The target is a plasmid stabilization protein from Verrucomicrobiae, or possibly one domain of it.

Target sequence: MTYEFHPAAEQEYADAAHWYEDQVEGLGGRFAAAIGQAVMSILKEPGRFQHLGDGLRVFRLNRWPYKLYYGYDQGGSHIRIVCVMHQKRQPEYWMERLRR

Starting binder sequence: MSKKEKKRRRKRFKRFLKKNLKPILKAQVEVFQAAKRGDKKEILKALAKFAKTLADQFESAEPEDKELFLKIVRGELPFLLNFLSYVKSILRR

A model of the two together, with the target as the first chain:
């Protein structure tokens, strides 16, 4: 089982981590660790989390107001993280990432 | 906190995240991937790589980043212990 981040999702991850670090020293690193934990949970059971259709799924972080949207074909061997999104944002802005 | 201090912290953290923290998190994920495959030899090899990565990144980090590193580890200790417990359970099979 392999994984990757869409470049825009990689930037969202970094931006969020920087934002948390600006608030409290060390908090950005804890956010980065939480993203790593989420990736491991997805890799463990990629078909367990909420299915949104067409292989698209969402993982909600427990202690952070963020979601990870990811693509996974059932029985496949690859995960693509397409968005690292604050829970208050609307999903429409990243849907184009699925078409390209 | 002053505007100048925020800019300095952001620059330091950007370097720390890219250079020190991301490699450690990647090595941790690799241990988990090996554990999912269930090959004890591969798990032990990945654990050794993770421990070496952790030590190397901590030793090479700037002094201020060492303090930041310890602060992060302290805050994430419950998850780390839970992760190691999971890996241990696979090795005992």

All structures and outcomes described here are computed, and none comes from a binding experiment.

The starting binder is the template for Val29→Trp and Glu76→Tyr. Val29, in helix 1, touches the target's Tyr3 and Met40, while Glu76, in helix 3, lies against target Ala33 and forms a salt bridge with Arg30. The design is a far poorer predicted binder and cannot be placed reliably on the target. Crowding or the loss of the charge pair could be responsible.

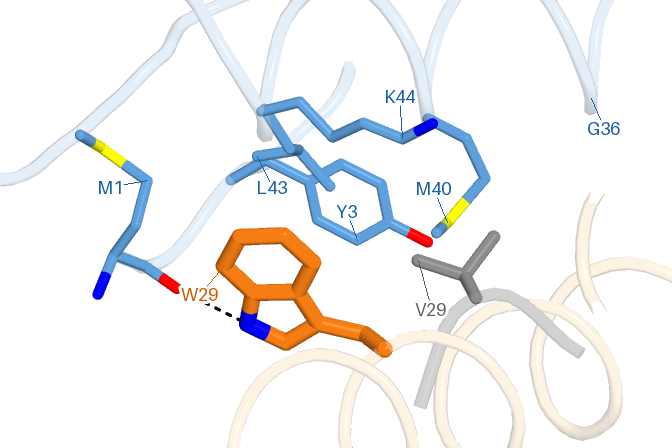
Val29→Trp near target Tyr3 and Met40, with the old side chain in gray, the new one in orange and target residues in blue. These views use one predicted model apiece and draw its polar contacts as dashes; a bond that most other predictions lack is treated as absent in the text.

Lys71→Ala shortens a helix 3 residue that only grazes the target's loop at Glu25 and Gly26. A much poorer predicted binder results, with an uncertain position. So slight a contact does not explain the drop, although lysine may offer longer-range attraction to the acidic loop.

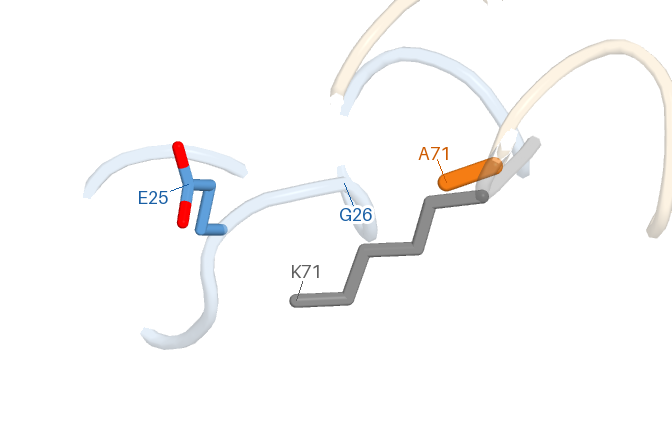
Lys71→Ala, overlaid on the template's pose, beside target Glu25 and Gly26.

Phe83→Tyr adds a hydroxyl to a helix 3 ring resting on target Met40. This makes a poorer predicted binder, with no dependable binding mode. A polar group may be unwelcome beside the hydrophobic methionine.

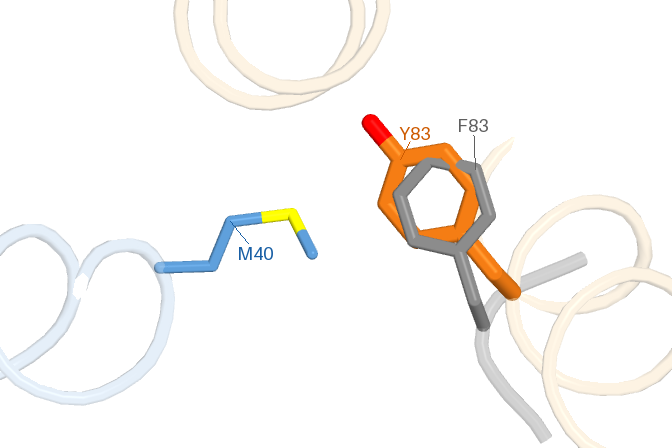
Phe83→Tyr next to target Met40.

Gln33→Arg replaces a helix 1 amide that hydrogen-bonds to the backbone of target Met1. The design is a poorer predicted binder, and its placement is unclear. Arginine can also donate hydrogen bonds, but its length and charge may fit this spot less well.

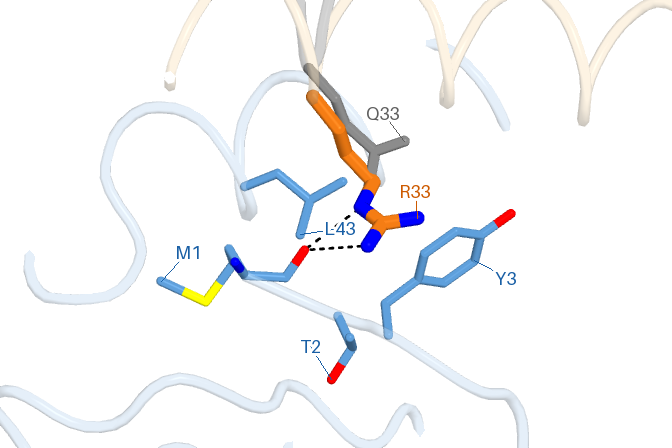
Gln33→Arg near target Met1, Thr2, Tyr3 and Leu43.

Phe13→Gly is combined with Phe83→Tyr, at the Met40 contact. In helix 1, Phe13 spans the target's Ala17, His18, Glu21, Gly28 and Gly29. The pair gives a far poorer predicted binder, without a trustworthy pose. Since Tyr83 alone costs less, glycine probably adds to the damage by removing a broad contact and loosening the helix.

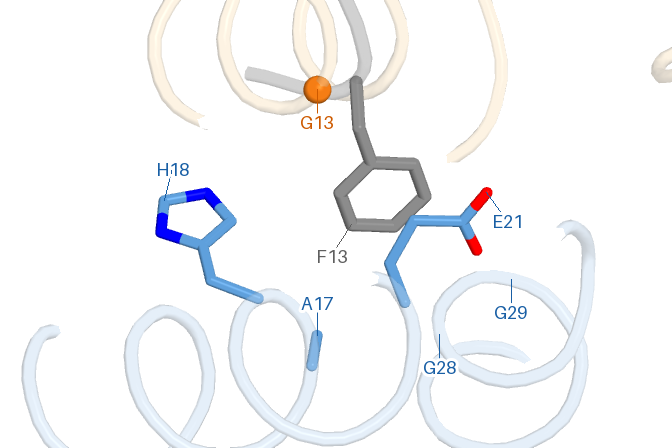
Phe13→Gly, overlaid on the template's pose, with target Ala17, His18, Glu21, Gly28 and Gly29.

Phe13→Tyr keeps a ring at that site, and Glu76→Gln neutralizes the partner of target Arg30. Together they make a poorer predicted binder whose orientation is unresolved. Even these modest changes in polarity appear costly, though either could be the cause.

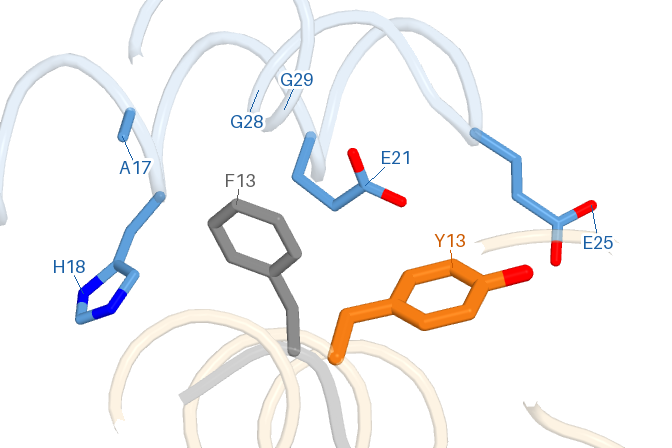
Phe13→Tyr, overlaid on the template's pose, near target Ala17, His18, Glu21 and Gly29.

Arg9→Asn and Ile72→Lys alter helices 1 and 3. Arg9 hydrogen-bonds to the backbone of target Glu21 and Asp22 and leans on Glu25, while Ile72 covers target Gly29. The outcome is a much poorer predicted binder with no convincing fit. Asparagine may be too short, or lysine too polar for the surface over a glycine.

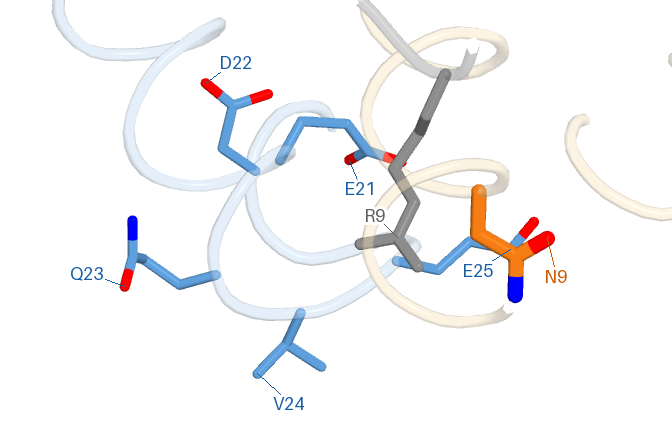
Arg9→Asn, overlaid on the template's pose, beside target Glu21, Asp22 and Glu25.

Lys22→Arg and Lys71→Arg both preserve charge. Lys22, in helix 1, pairs with target Glu10 and touches Tyr13, and Lys71 brushes the Glu25 loop. This design is a poorer predicted binder, with a doubtful pose. Positive charge alone is apparently not enough at one or both sites.

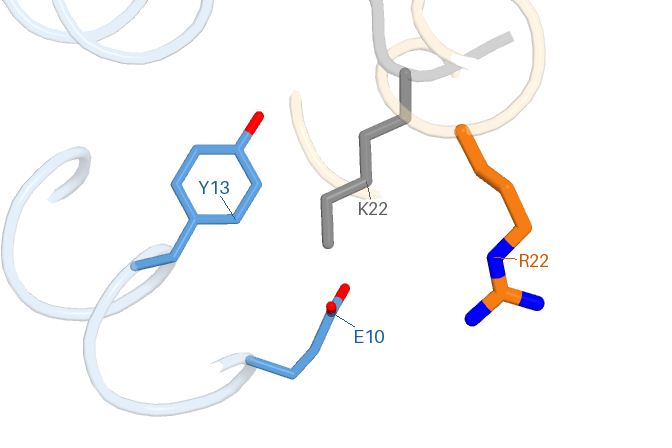
Lys22→Arg, overlaid on the template's pose, with target Glu10 and Tyr13.

Lys14→Tyr and Leu17→Asn change neighboring turns of helix 1. Lys14 rests against target His18, and Leu17 lightly touches target Ala17, His18 and Ala32. A poorer predicted binder emerges, and its contacts cannot be assigned reliably. The lost charge or the lost hydrophobic side chain might account for it.

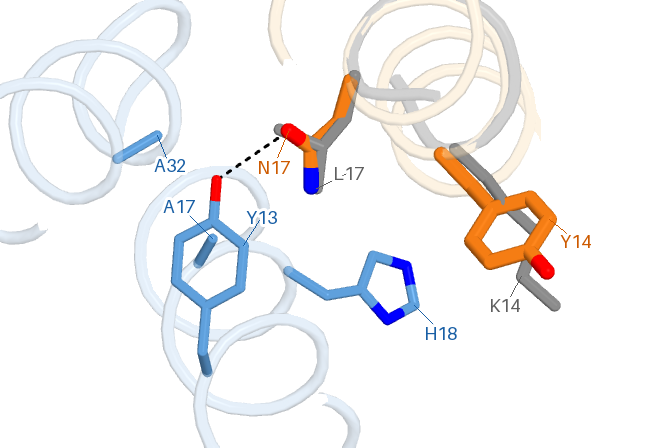
Leu17→Asn and Lys14→Tyr near target Tyr13, Ala17, His18 and Ala32.

Arg10→Gly and Phe32→Tyr lie far apart on helix 1. Arg10 forms a salt bridge with target Asp22, and Phe32 contacts target Met40, Leu43 and Lys44. The design is a far poorer predicted binder that settles into no clear arrangement. Removing a charge pair, weakening the helix and adding a hydroxyl to a largely nonpolar contact are all plausible costs.

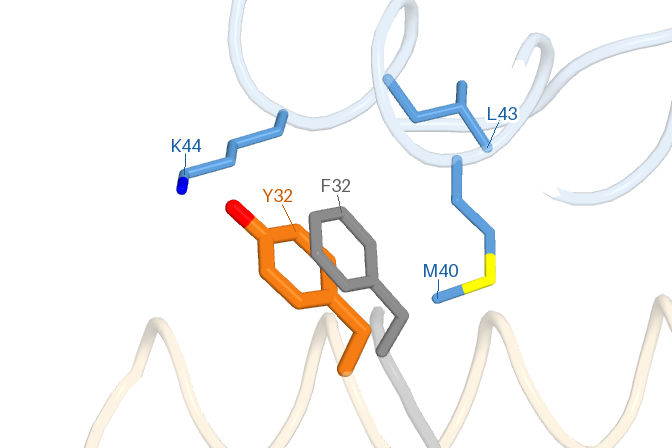
Phe32→Tyr beside target Met40, Leu43 and Lys44.

Arg9→Leu changes only the binder residue that reaches target Glu21, Asp22 and Glu25. By itself it yields a much poorer predicted binder of uncertain pose. Like asparagine, leucine lacks arginine's reach and charge, which probably matter against this acidic patch.

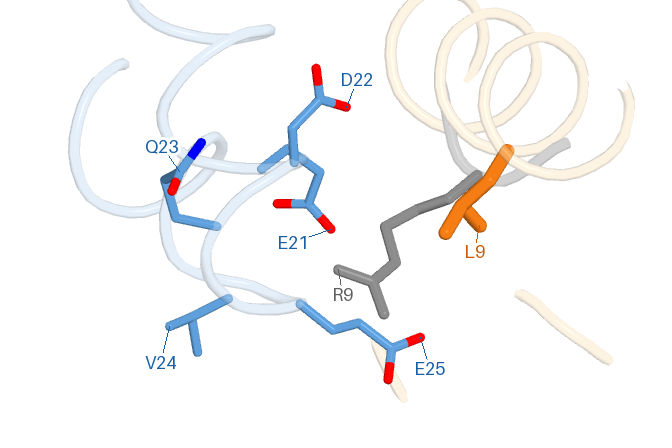
Arg9→Leu, overlaid on the template's pose, near target Glu21, Asp22 and Glu25.

Arg10→Glu reverses the charge facing target Asp22, while Leu68→Glu replaces a helix 3 residue lying against target Glu25. The result is a far poorer predicted binder, with no credible placement. Both mutations put acid near acid, so repulsion is a likely cause.

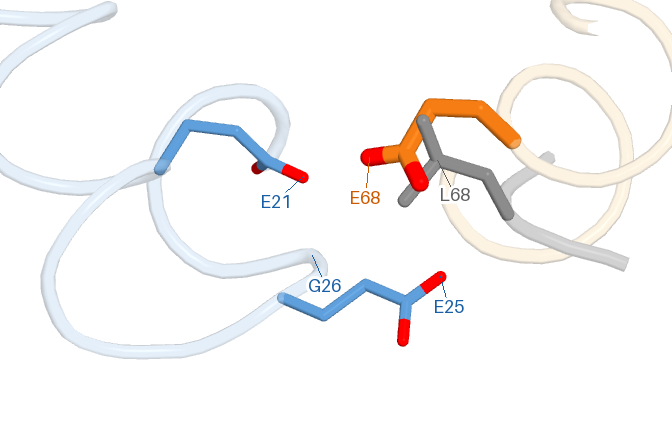
Leu68→Glu beside target Glu21, Glu25 and Gly26.

Ile72→Phe enlarges the binder side chain over target Gly29. This design is a better predicted binder and becomes the template. The pose shifts, and Phe72 covers target Glu21, Gly28 and Gly29. Glycines have no side chains, so they probably leave room for a flat ring to lie close to the helix backbone, a fit lysine would not offer.

Elsewhere, binder Arg10 gains a backbone hydrogen bond with target His18, Lys14 pairs with target Asp15, and Leu17 settles against His18. Binder Arg9 loses its bond to the Asp22 backbone, and Phe13 leaves target Ala17 and His18.

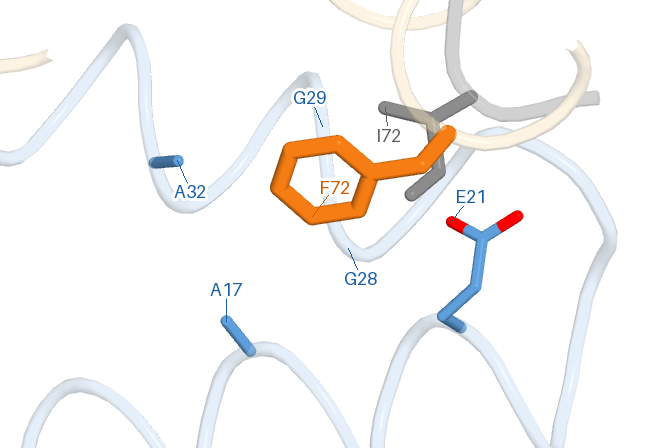
Ile72→Phe, with the old binder overlaid on the new pose, among target Glu21, Gly28 and Gly29.

Glu30→Asp and Glu76→Leu are made on this template. Glu30, in helix 1, has no persistent target contact, and Glu76 now touches Gly29 rather than pairing with Arg30. The combination is a better predicted binder and is carried forward. Leu76 covers target Gly29, Ala32 and Ala33, and binder Gln28 gains a hydrogen bond to the Ala32 backbone, while Asp30 makes no lasting contact. Leucine plausibly suits this nonpolar patch, though its effect is not isolated. The earlier tyrosine and glutamine were more polar, but also faced a different pose and came with other mutations.

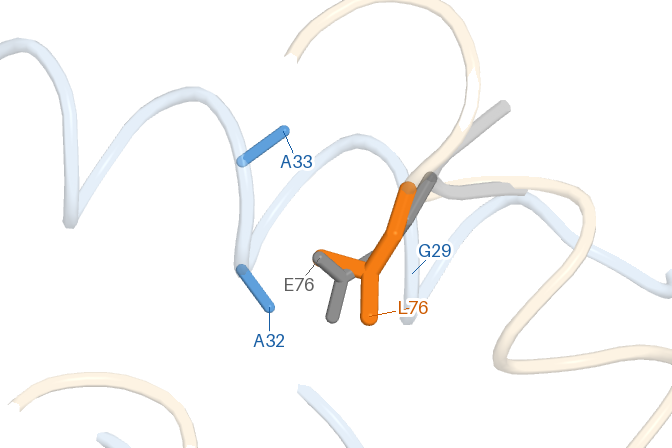
Glu76→Leu with target Gly29, Ala32 and Ala33.

Phe79→Leu trims a helix 3 residue touching target Ala33, Gln37 and Met40. The design is about as good a predicted binder as the template, which is retained. Leu79 keeps Ala33 and Gln37 but misses Met40, and Leu76 loses target Ala32. Those contacts seem dispensable here.

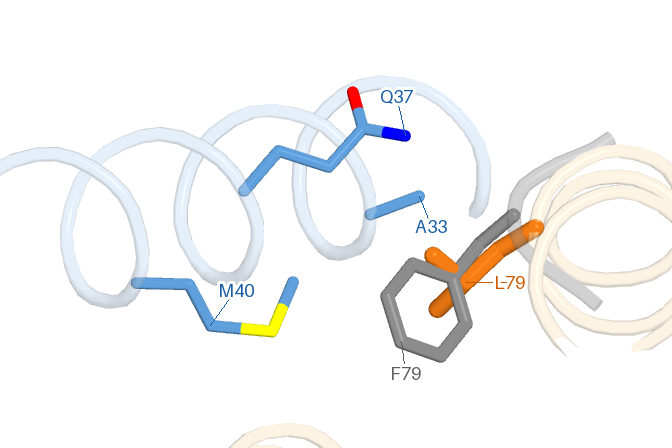
Phe79→Leu beside target Ala33, Gln37 and Met40.

Phe32→Met is paired with Asn82→His. Phe32 now lies against target Met40 and Lys44, and Asn82, in helix 3, just skims Gln37. A better predicted binder results, and it becomes the template. Met32 lies along target Gly36, Gln37 and Met40, whereas His82 has no stable contact. A flexible chain may follow this helix better than a rigid ring, although His82 could also contribute.

Binder Gln33 trades its Met1 hydrogen bond for contact with Met40, Lys36 meets target Lys44, and the backbone of Lys71 bonds to that of target Gly26. Binder Lys22 loses some packing against Glu10, and Leu76 leaves Ala32.

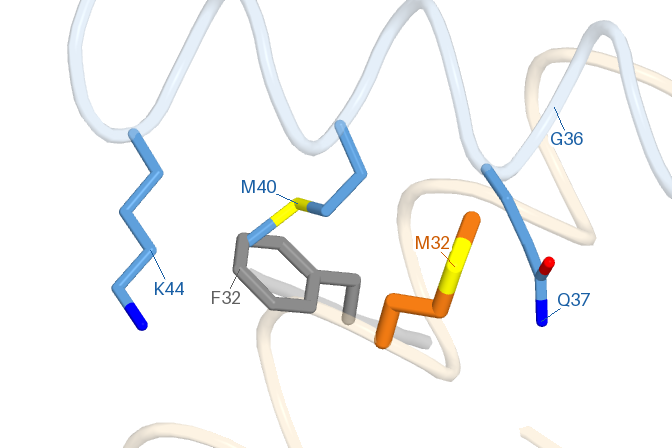
Phe32→Met among target Gly36, Gln37, Met40 and Lys44.

Leu21→Asn accompanies the reversal Met32→Phe. Leu21, in helix 1, contacts target Tyr13 and Ala14, while Met32 lines Gly36, Gln37 and Met40. This is a far poorer predicted binder. Asn21 touches the same residues as leucine, but Phe32 keeps only Met40. The hydrogen bonds from binder Arg10 to His18 and from Lys18 to target Gln11 disappear, as does the Gln33 contact with Met40. Burying a polar amide may add to any cost of restoring the ring.

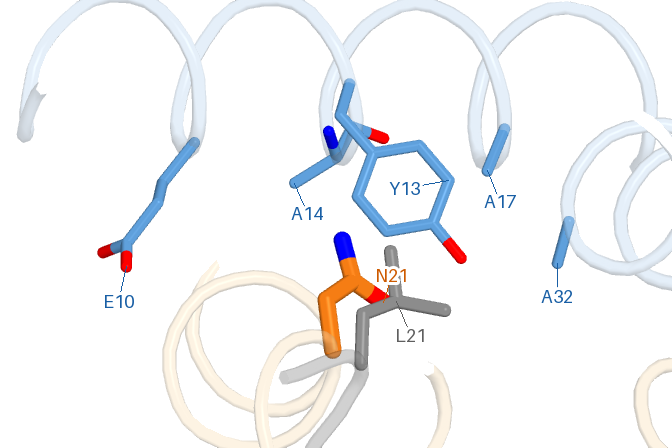
Leu21→Asn near target Glu10, Tyr13, Ala14 and Ala17.

Leu17→Phe, at the contact with target His18, is combined with the same Met32→Phe reversal. These mutations give a much poorer predicted binder. Phe17 reaches target His18 and Glu21, and Phe32 returns to Met40 and Lys44. Binder Arg9 gains a salt bridge to Asp22, Phe13 touches His18 and Lys22 touches Glu10. However, Arg10 loses its packing against Asp22, and Lys14 its packing against Asp15 and His18. The larger residue 17 may displace its neighbors, though Phe32 could share the blame.

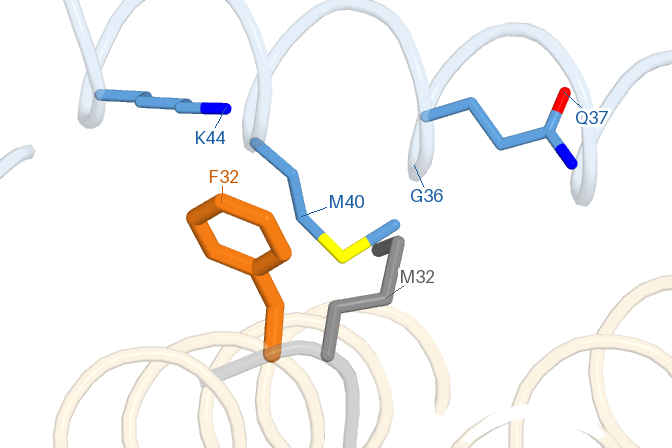
Met32→Phe with target Gly36, Gln37, Met40 and Lys44.

Leu17→Val shortens the binder side chain against target His18. The design is a far poorer predicted binder. Val17 makes no consistent contact, binder Arg10 loses its hold on His18 and its packing against Asp22, and Lys18 loses its bond to Gln11. Valine is shorter and less favorable in helices, and the results with asparagine and phenylalanine also fit a preference for leucine's size and character.

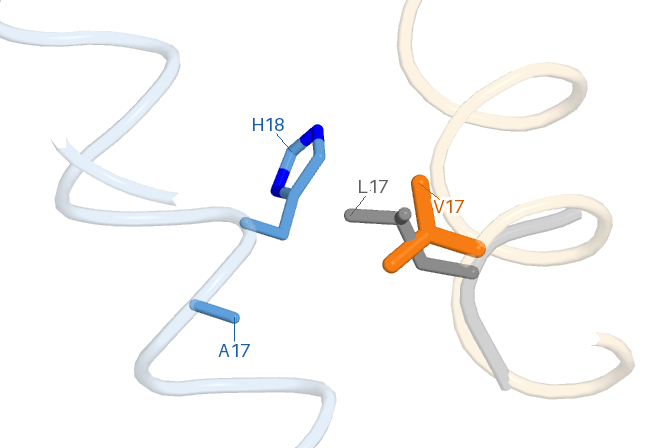
Leu17→Val beside target Ala17 and His18.

The best design overall carries Glu30→Asp, Phe32→Met, Ile72→Phe, Glu76→Leu and Asn82→His. It is a far better predicted binder than the starting sequence, and its interface is modelled with confidence.

Final binder sequence: MSKKEKKRRRKRFKRFLKKNLKPILKAQVDVMQAAKRGDKKEILKALAKFAKTLADQFESAEPEDKELFLKFVRGLLPFLLHFLSYVKSILRR

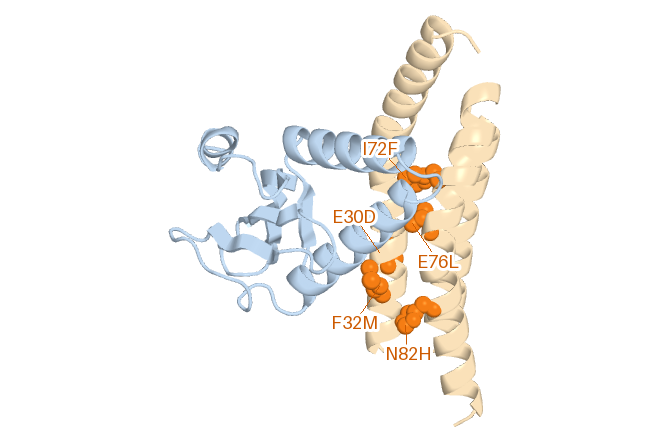
The final complex, with the target in pale blue, the binder in pale orange and side chains that differ from the start as orange spheres.

Against this target, the predictions favor nonpolar side chains matched in shape to its helical surface. The clearest cases are the flat ring of binder Phe72 over target Gly28 and Gly29, and Leu17 against target His18. Leu76 over Gly29 and Ala33, and flexible Met32 along Gly36, Gln37 and Met40, are also favored, though each arrives with a second mutation. Binder Leu21 covers target Tyr13 and Ala14, Leu25 meets Phe5, Ile35 and Val39, and Val29 meets Tyr3 and Val39. Position 79 tolerates either phenylalanine or leucine.

Around these contacts, the predictions favor positive residues facing the target's acids: binder Arg10 near Asp22, Lys14 with Asp15, Lys22 with Glu10 and Lys71 with Glu25. Binder Lys18 and Gln28 add hydrogen bonds to target Gln11 and the Ala32 backbone. Arg9 and Phe13 appear to matter in the starting pose but are not among the final contacts. The predictions argue against placing acids near the target's Asp22 and Glu25, putting glycine into helix 1, making the nonpolar contacts more polar, and changing the size of Leu17.